Reshaping a minibinder against a Halorhabdus universal stress protein A domain

The binder covered a surface made up of an exposed strand near the target's C-terminus, the short helix and loops preceding it, and part of a helix near the N-terminus. The target was a universal stress protein A (UpsA) domain protein from Halorhabdus, and the binder was a 69-residue miniprotein. All structures and changes in binding described here were computed, not measured.

Target sequence: MERGLFVVLEANETERELFREAAAYSAGHSAPLDVLRLVSPEDVESVDSVDVTSDIDRQDFVDPADHRFEAEVEAFIADAIDDPGDYDVRLEIAERGDRAEAVFDVAEDRGVDHVFLAGKRRSPTGKALFGDLTQEIILNFDGTITLSMD

Starting binder sequence: PLFIEIRIDKSGRLTIRKRNPTPDPKLTEEALDYIIEKAFEAFDSAPDADHVVFEVEITDDGEIRFRLR

Co-folded model of the target and the binder:
Amino acid sequence: MERGLFVVLEANETERELFREAAAYSAGHSAPLDVLRLVSPEDVESVDSVDVTSDIDRQDFVDPADHRFEAEVEAFIADAIDDPGDYDVRLEIAERGDRAEAVFDVAEDRGVDHVFLAGKRRSPTGKALFGDLTQEIILNFDGTITLSMD
Amino acid sequence: PLFIEIRIDKSGRLTIRKRNPTPDPKLTEEALDYIIEKAFEAFDSAPDADHVVFEVEITDDGEIRFRLR
């Protein structure tokens, strides 16, 4: 493991449990772990935006949506690990059909060889366990993928 | 040929590693579904193990070969 990437979709308890393991695994390999929060444009539009026509993406978190999602990721990390240290946190806004490409672009830019993603819960009798994003990553990512099945 | 390593541990974690980065991968949705089903069937049959590891080869002809490690 050279660099890991943890994908946050809903910031739920399944994702927090996987993050604890990803953080321990990356520390054991002395490898950095980046955190990527993926949001849909619809989620961004549900937040009161101050000015969508400005180049505010060059300024850290002047957009109310960016501040909301940054605070969510900070809480997610703090809830998972008592003294988390510093993680490189990234926010990407992507349509649902473009989420895998966003993951691949970040992974290529950062030199990521290990992706962590919470999968759908596996039932004892279930078969198709993967959502579209997870399946696309498995089919097309040329590295290691670790999934939570519950 | 495409070589895939699949690891399943007691916590329900699933790790998939592609061992050779070929420019012409033959991993299809159908092959993936089949491979995952077989991996969990074998994991469920080994309740005493902390984890199981499967080596999977997909040949150029599309034949899927499994080996429990």

In the starting complex, the binder's second strand lay along the target's strand, with Gly12, Leu14 and Ile16 making backbone hydrogen bonds to Met149, Leu147 and Ile145. The binder's Lys18 hydrogen-bonded to the backbone of Ile138, Leu139 and Phe141, while the following loop and first helix covered Phe130, Ile138 and Leu139. Residues numbered above 100 always belong to the target, and lower numbers to the binder unless stated otherwise. Each mutant was built on the current lead, initially the starting design, and compared with it.

The affinity of R13V+R17H+L27H was estimated to be far below that of the current lead. Arg13 had formed a salt bridge with the target's Glu21, lain against the target's Leu18 and hydrogen-bonded to Ser148. Valine, short and uncharged, did none of this. His27 lost the hydrophobic contact that leucine had made with Leu139, and Glu29 shifted from Gln135 to Leu139. His17 gained a hydrogen bond to Thr144, but the losses at 13 and 27 probably outweighed it.

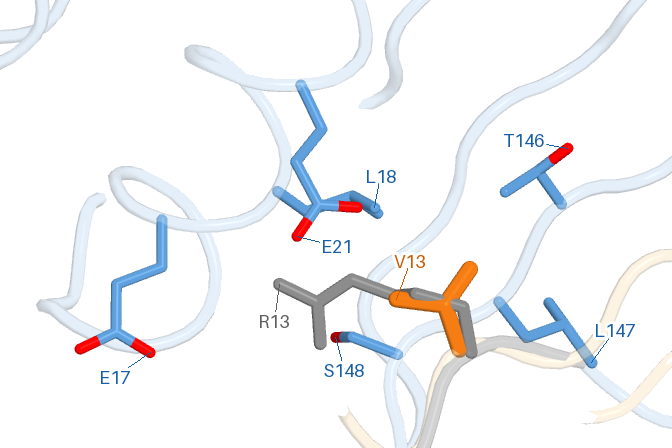
R13V is shown with the target's Leu18, Glu21 and Ser148, with the old side chain gray, the new one orange and target residues blue. The close-ups each come from a single predicted structure, whose polar contacts are dashed; some don't hold up in repeat predictions, and the text doesn't count them.

I16M+E29R+L32T was predicted to be unfavorable for binding. Met16 kept both the backbone bond to Ile145 and the contact with Ile138. Arg29 traded a hydrogen bond to Gln135 for a salt bridge with Glu136, while the smaller, more polar Thr32 no longer reached Leu139. Leu14 also came away from Phe130 and Met149. The new ion pair apparently did not make up for the thinner hydrophobic cover.

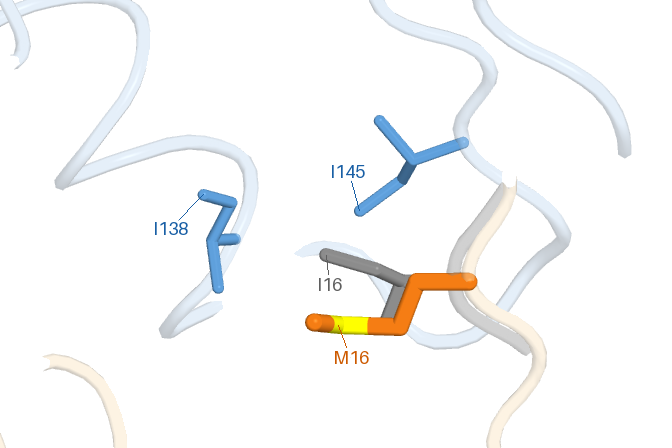
I16M is shown with the target's Ile138 and Ile145.

For I16T+R17L+D44N, binding was expected to fall steeply. The binder adopted a different pose, in which Leu17 met Ile138 and paired its backbone with Leu147, while Thr16 had lost isoleucine's contacts. Asn44 lacked the charge for the salt bridge that aspartate had made with Arg122. Neighboring side chains on a strand point opposite ways, so making 16 polar and 17 hydrophobic may have encouraged the strand to dock differently.

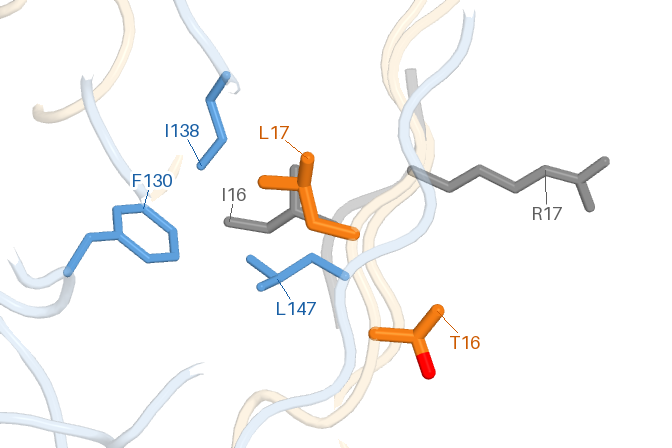
R17L and I16T are shown with the target's Phe130, Ile138 and Leu147, with the old binder laid onto the new pose.

The L27I+E29N mutant lost a great deal of predicted affinity. Ile27 still touched Leu139, and Asn29 still lay against Gln135, though without glutamate's hydrogen bond. Farther off, Arg13 lost its bond to Ser148, while Pro21 and Phe40 picked up contacts with Asp142 and Met149. These modest shifts did not explain so large a drop.

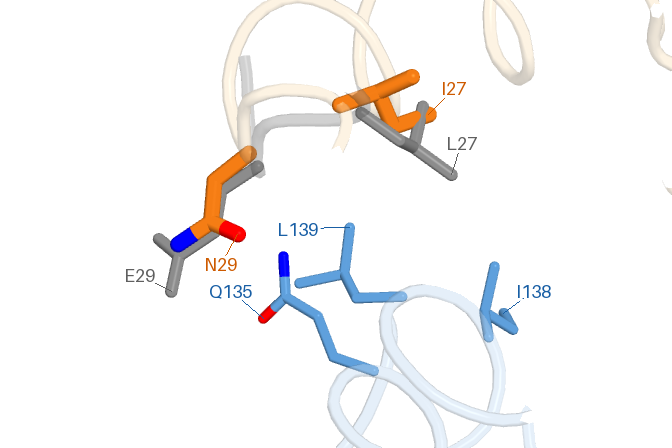
E29N and L27I are shown with the target's Gln135, Ile138 and Leu139.

T15I+R17E had an estimated affinity close to that of the current lead, and was not carried forward. Ile15 replaced threonine's hydrogen bond to Thr146 with a nonpolar contact to the same residue. Glu17, like the arginine before it, only grazed Gly143 and Thr144. This face of the strand seemed tolerant, even of a reversed charge.

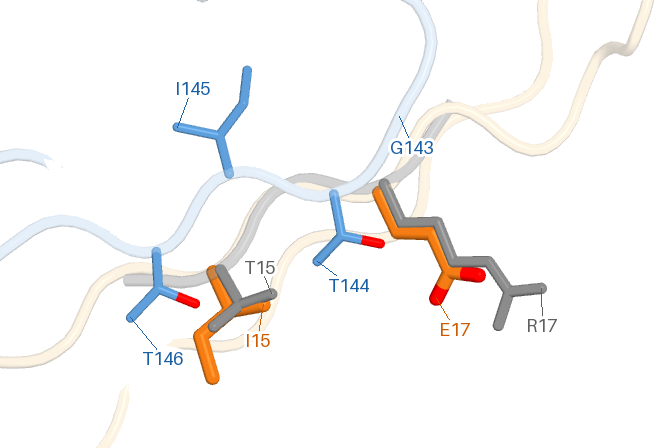
T15I and R17E are shown with the target's strand and turn from Gly143 to Thr146.

The prediction for T28I+F40I was unfavorable. Ile28 settled against Leu139, which threonine had only brushed, and Glu29 moved there too. However, Leu27 lost its own hold on Leu139, and Glu29 left Gln135. In the helix, Ile40 touched Met149 where phenylalanine had rested against Arg122. The new contacts thus seemed to replace old ones without adding to them.

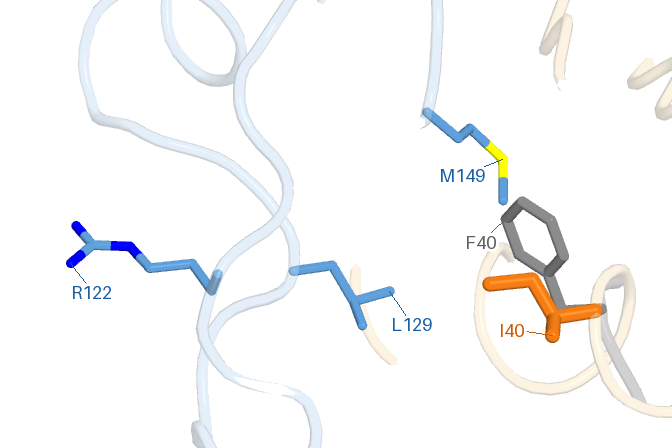
F40I is shown with the target's Arg122, Leu129 and Met149.

With L14I+F40Y+F66M, binding was expected to hold, and the current lead stayed in place. Ile14 preserved the backbone bond to Leu147 but gave up leucine's side-chain contacts with Phe130, Leu147 and Met149. Tyr40 lay against Arg121 and hydrogen-bonded to it, in place of phenylalanine's contact with Arg122. Position 66 had no lasting contact with the target before or after. The changes were either individually mild or offset one another.

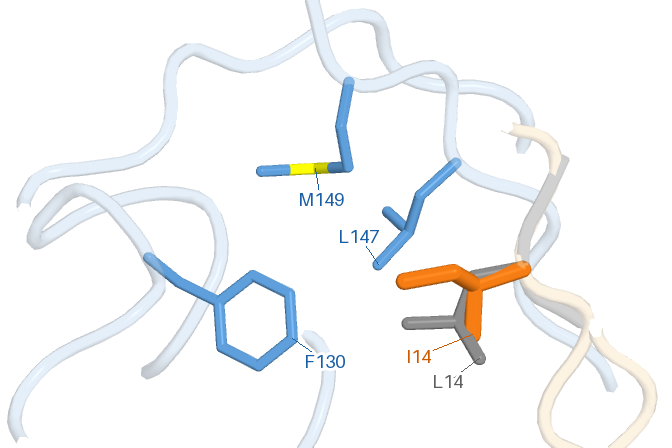
L14I is shown with the target's Phe130, Leu147 and Met149.

T28I+E29W lost affinity in the prediction. The large indole of Trp29 spread across Lys127, Phe130, Gln135, Ile138 and Leu139, and Ile28 again reached Leu139. Meanwhile, Leu27 and Leu32 lost Leu139, and Ile36 lost Phe130. The tryptophan probably displaced the helix from its seat, so its broad footprint came at the expense of its neighbors.

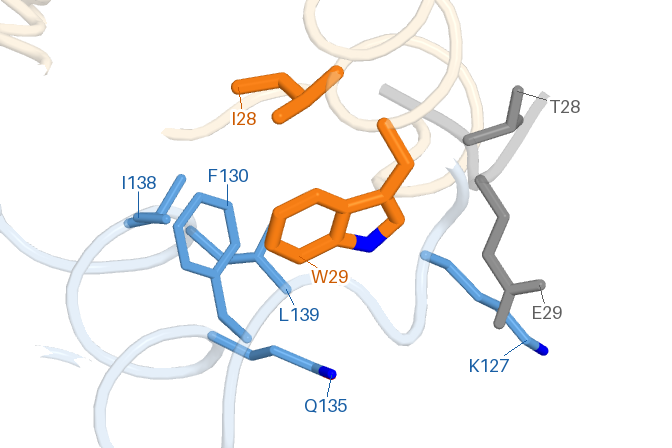
E29W and T28I are shown with the target's Lys127, Phe130, Gln135, Ile138 and Leu139, with the old binder laid onto the new pose.

The estimated affinity of S11T+G12A+L14N was much lower than the current lead's. The binder moved to another pose, and none of the changed residues stayed in steady contact with the target. The backbone bonds from 12 and 14 to Met149 and Leu147 were gone. Asparagine is poorly suited to the hydrophobic site leucine had filled, and alanine may have hindered a backbone shape open to glycine, but the effects could not be separated.

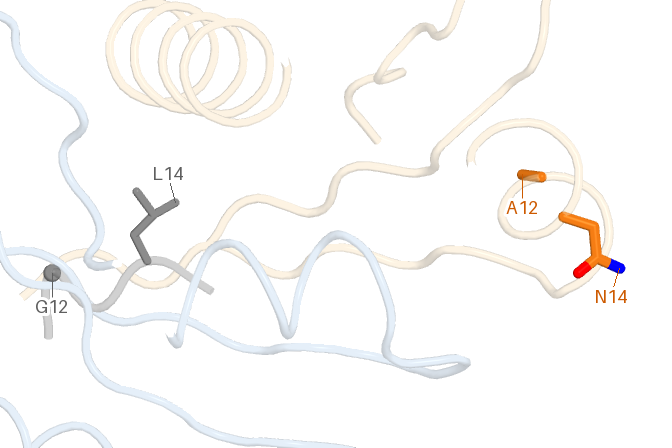
L14N and G12A are shown with the old binder laid onto the new pose, with no target residue near enough to draw.

L14I+L27F+E29P was predicted to be favorable, and became the current lead. Phe27 reached both Ile138 and Leu139, where leucine had covered only Leu139. Pro29 gave up the hydrogen bond to Gln135 but lay against that residue and Leu139, and proline often suits the start of a helix. Ile14 kept the strand pairing and touched Met149. The loop also engaged the target, with Thr22 bonding to the backbone of Phe141 and Pro23 meeting Asn140, although Lys18 lost its bond to Leu139. Since L14I had appeared in a neutral mutant, the changes at 27 and 29 were the likelier source of the gain, though neither was tested alone.

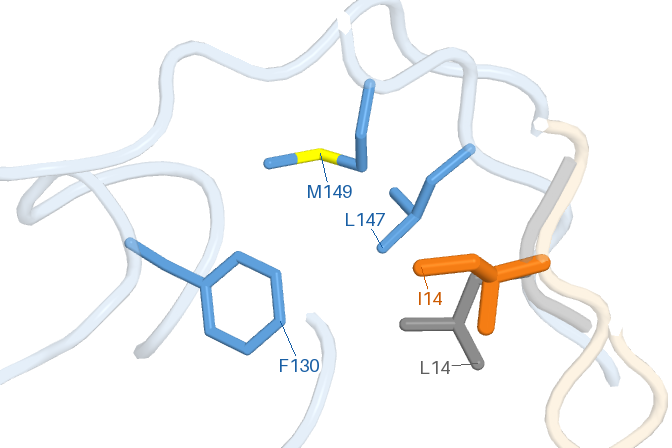
L14I is shown with the target's Phe130, Leu147 and Met149.

For I16L+T28F, the calculation pointed to a fall in binding. Leu16 maintained the backbone bond to Ile145 but lost isoleucine's contact with Ile138, and Phe28, for all its size, only skimmed Leu139. Lys18 regained its bond to Leu139, but the loop contacts of Thr22 and Pro23 disappeared. Isoleucine's particular shape may matter at 16, since no mutant replacing it fared well.

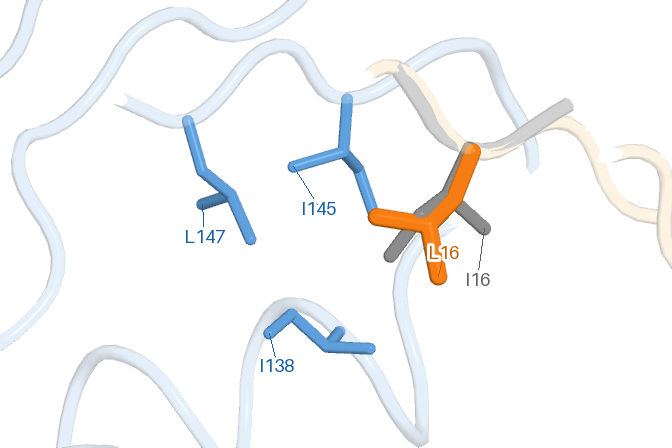
I16L is shown with the target's Ile138, Ile145 and Leu147.

I14S+P21V+T28I suffered a large loss of predicted affinity. No reliable complex emerged, so there were no new contacts to inspect. Pro21 and Thr28 had been at the fringe of the interface, whereas Ile14 had paired with Leu147 and touched Met149. A small polar residue at 14 was a plausible cause, echoing the asparagine mutant, though losing proline could also have loosened the loop.

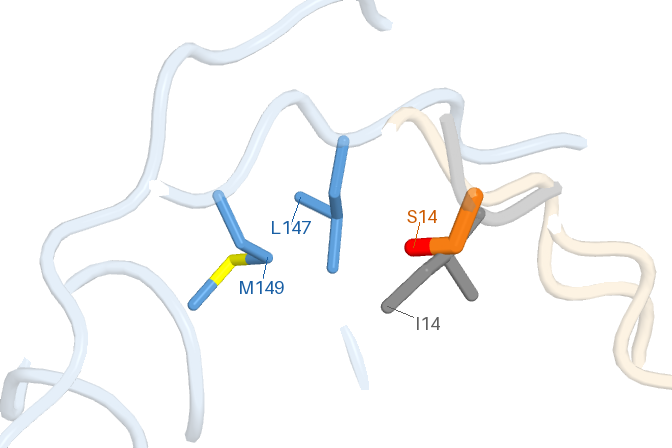
I14S is shown with the target's Leu147 and Met149.

R13K+R17L+P21V was estimated to bind far more weakly than the current lead. Lys13 kept the salt bridge with the target's Glu21 and touched Thr146, but lost arginine's contact with the target's Leu18 and its hydrogen bonds to Ser148 and the backbone of the target's Glu17. Nearby, Gly12 and Ile14 both let go of Met149. Leu17 drew back from Thr144, and Val21 remained peripheral. Charge alone seemed insufficient at 13, where arginine's guanidinium group could serve several partners at once.

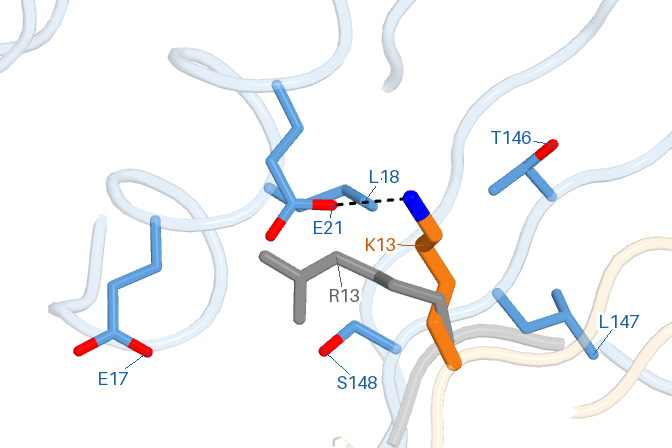
R13K is shown with the target's Glu17, Leu18, Glu21, Thr146 and Ser148.

F27Y+T28V was strongly unfavorable in the prediction. Tyr27 failed to keep phenylalanine's contacts with Ile138 and Leu139, and Val28 stayed marginal. Thr15, Thr22 and Pro23 also lost their interactions, although Lys18 again bonded to Leu139. Tyrosine's hydroxyl may have been hard to accommodate against these nonpolar side chains, dislodging the ring and the loop with it.

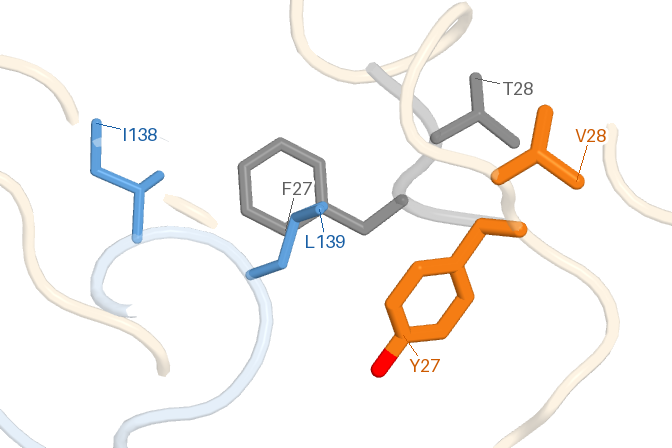
F27Y and T28V are shown with the target's Ile138 and Leu139.

Binding was expected to drop sharply for K18R+F27Q+E37D. The calculation gave no trustworthy placement of the binder. Lys18 had bonded to the backbone of Ile138 and Phe141 at the end of the target's helix, a site that might not suit the broader arginine. Glutamine at 27 removed the ring covering Ile138 and Leu139. Glu37 had made no lasting contact, making the other two changes the likelier culprits.

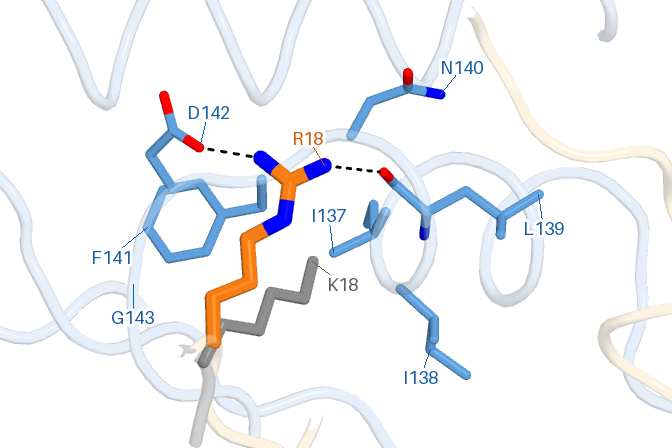
K18R is shown with the target's Ile137 to Gly143.

The I36M+F40Y mutant gained predicted affinity and became the current lead. Met36 lay against Phe130, as isoleucine had. Tyr40 brushed Arg121 and Met149, where the lead's phenylalanine had no steady partner, and Pro29 lost its contact with Gln135. The contacts did not clearly account for the gain. Flexible methionine may have fitted Phe130 better, but neither change was tried alone.

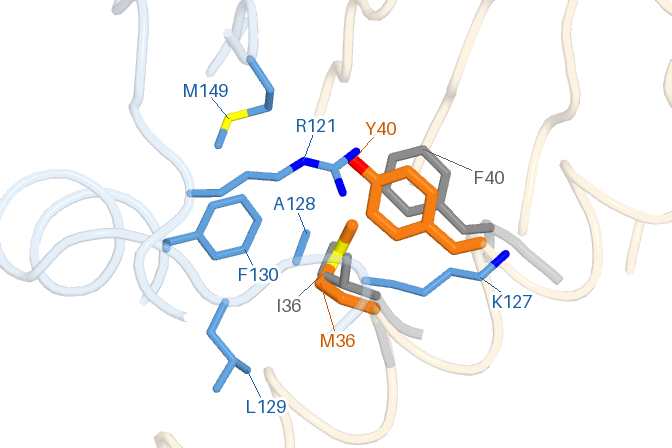
F40Y and I36M are shown with the target's Arg121, Leu129, Phe130 and Met149.

This mutant was the best design overall, carrying L14I+L27F+E29P+I36M+F40Y. It was predicted to bind better than the starting design, with a confidently modelled interface.

Final binder sequence: PLFIEIRIDKSGRITIRKRNPTPDPKFTPEALDYIMEKAYEAFDSAPDADHVVFEVEITDDGEIRFRLR

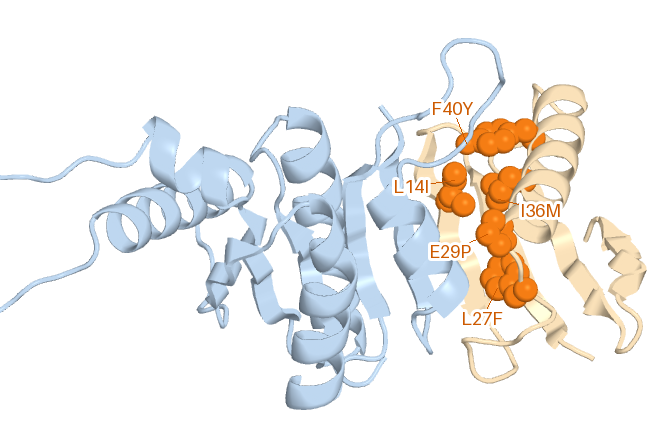
The whole final complex is shown with the target pale blue, the binder pale orange and the side chains that differ from the start as orange spheres.

Taken together, the predictions favored a binder strand paired with the target's Ile145 and Leu147, with leucine or isoleucine at 14 and isoleucine at 16. At one end they favored Arg13, bridging the target's Leu18, Glu21 and Ser148, and at the other Lys18, bonding to the backbone of Ile138 and Phe141. The hydrophobic patch of Phe130, Ile138 and Leu139 was best covered by Phe27, Pro29, Leu32 and Met36, with Thr22 and Pro23 holding the loop against the target and Tyr40 at the rim. Positions 15 and 17 allowed some latitude, although both mutants with Leu17 fared poorly.

The predictions argued against polar side chains at 14, 16, 27 and 32, replacing Arg13 even with lysine, and adding hydrophobic bulk at 28 or tryptophan at 29. Because every mutant combined changes, these preferences remained inferences, but extra contacts were generally not favored when they displaced those already holding the strand and the hydrophobic patch.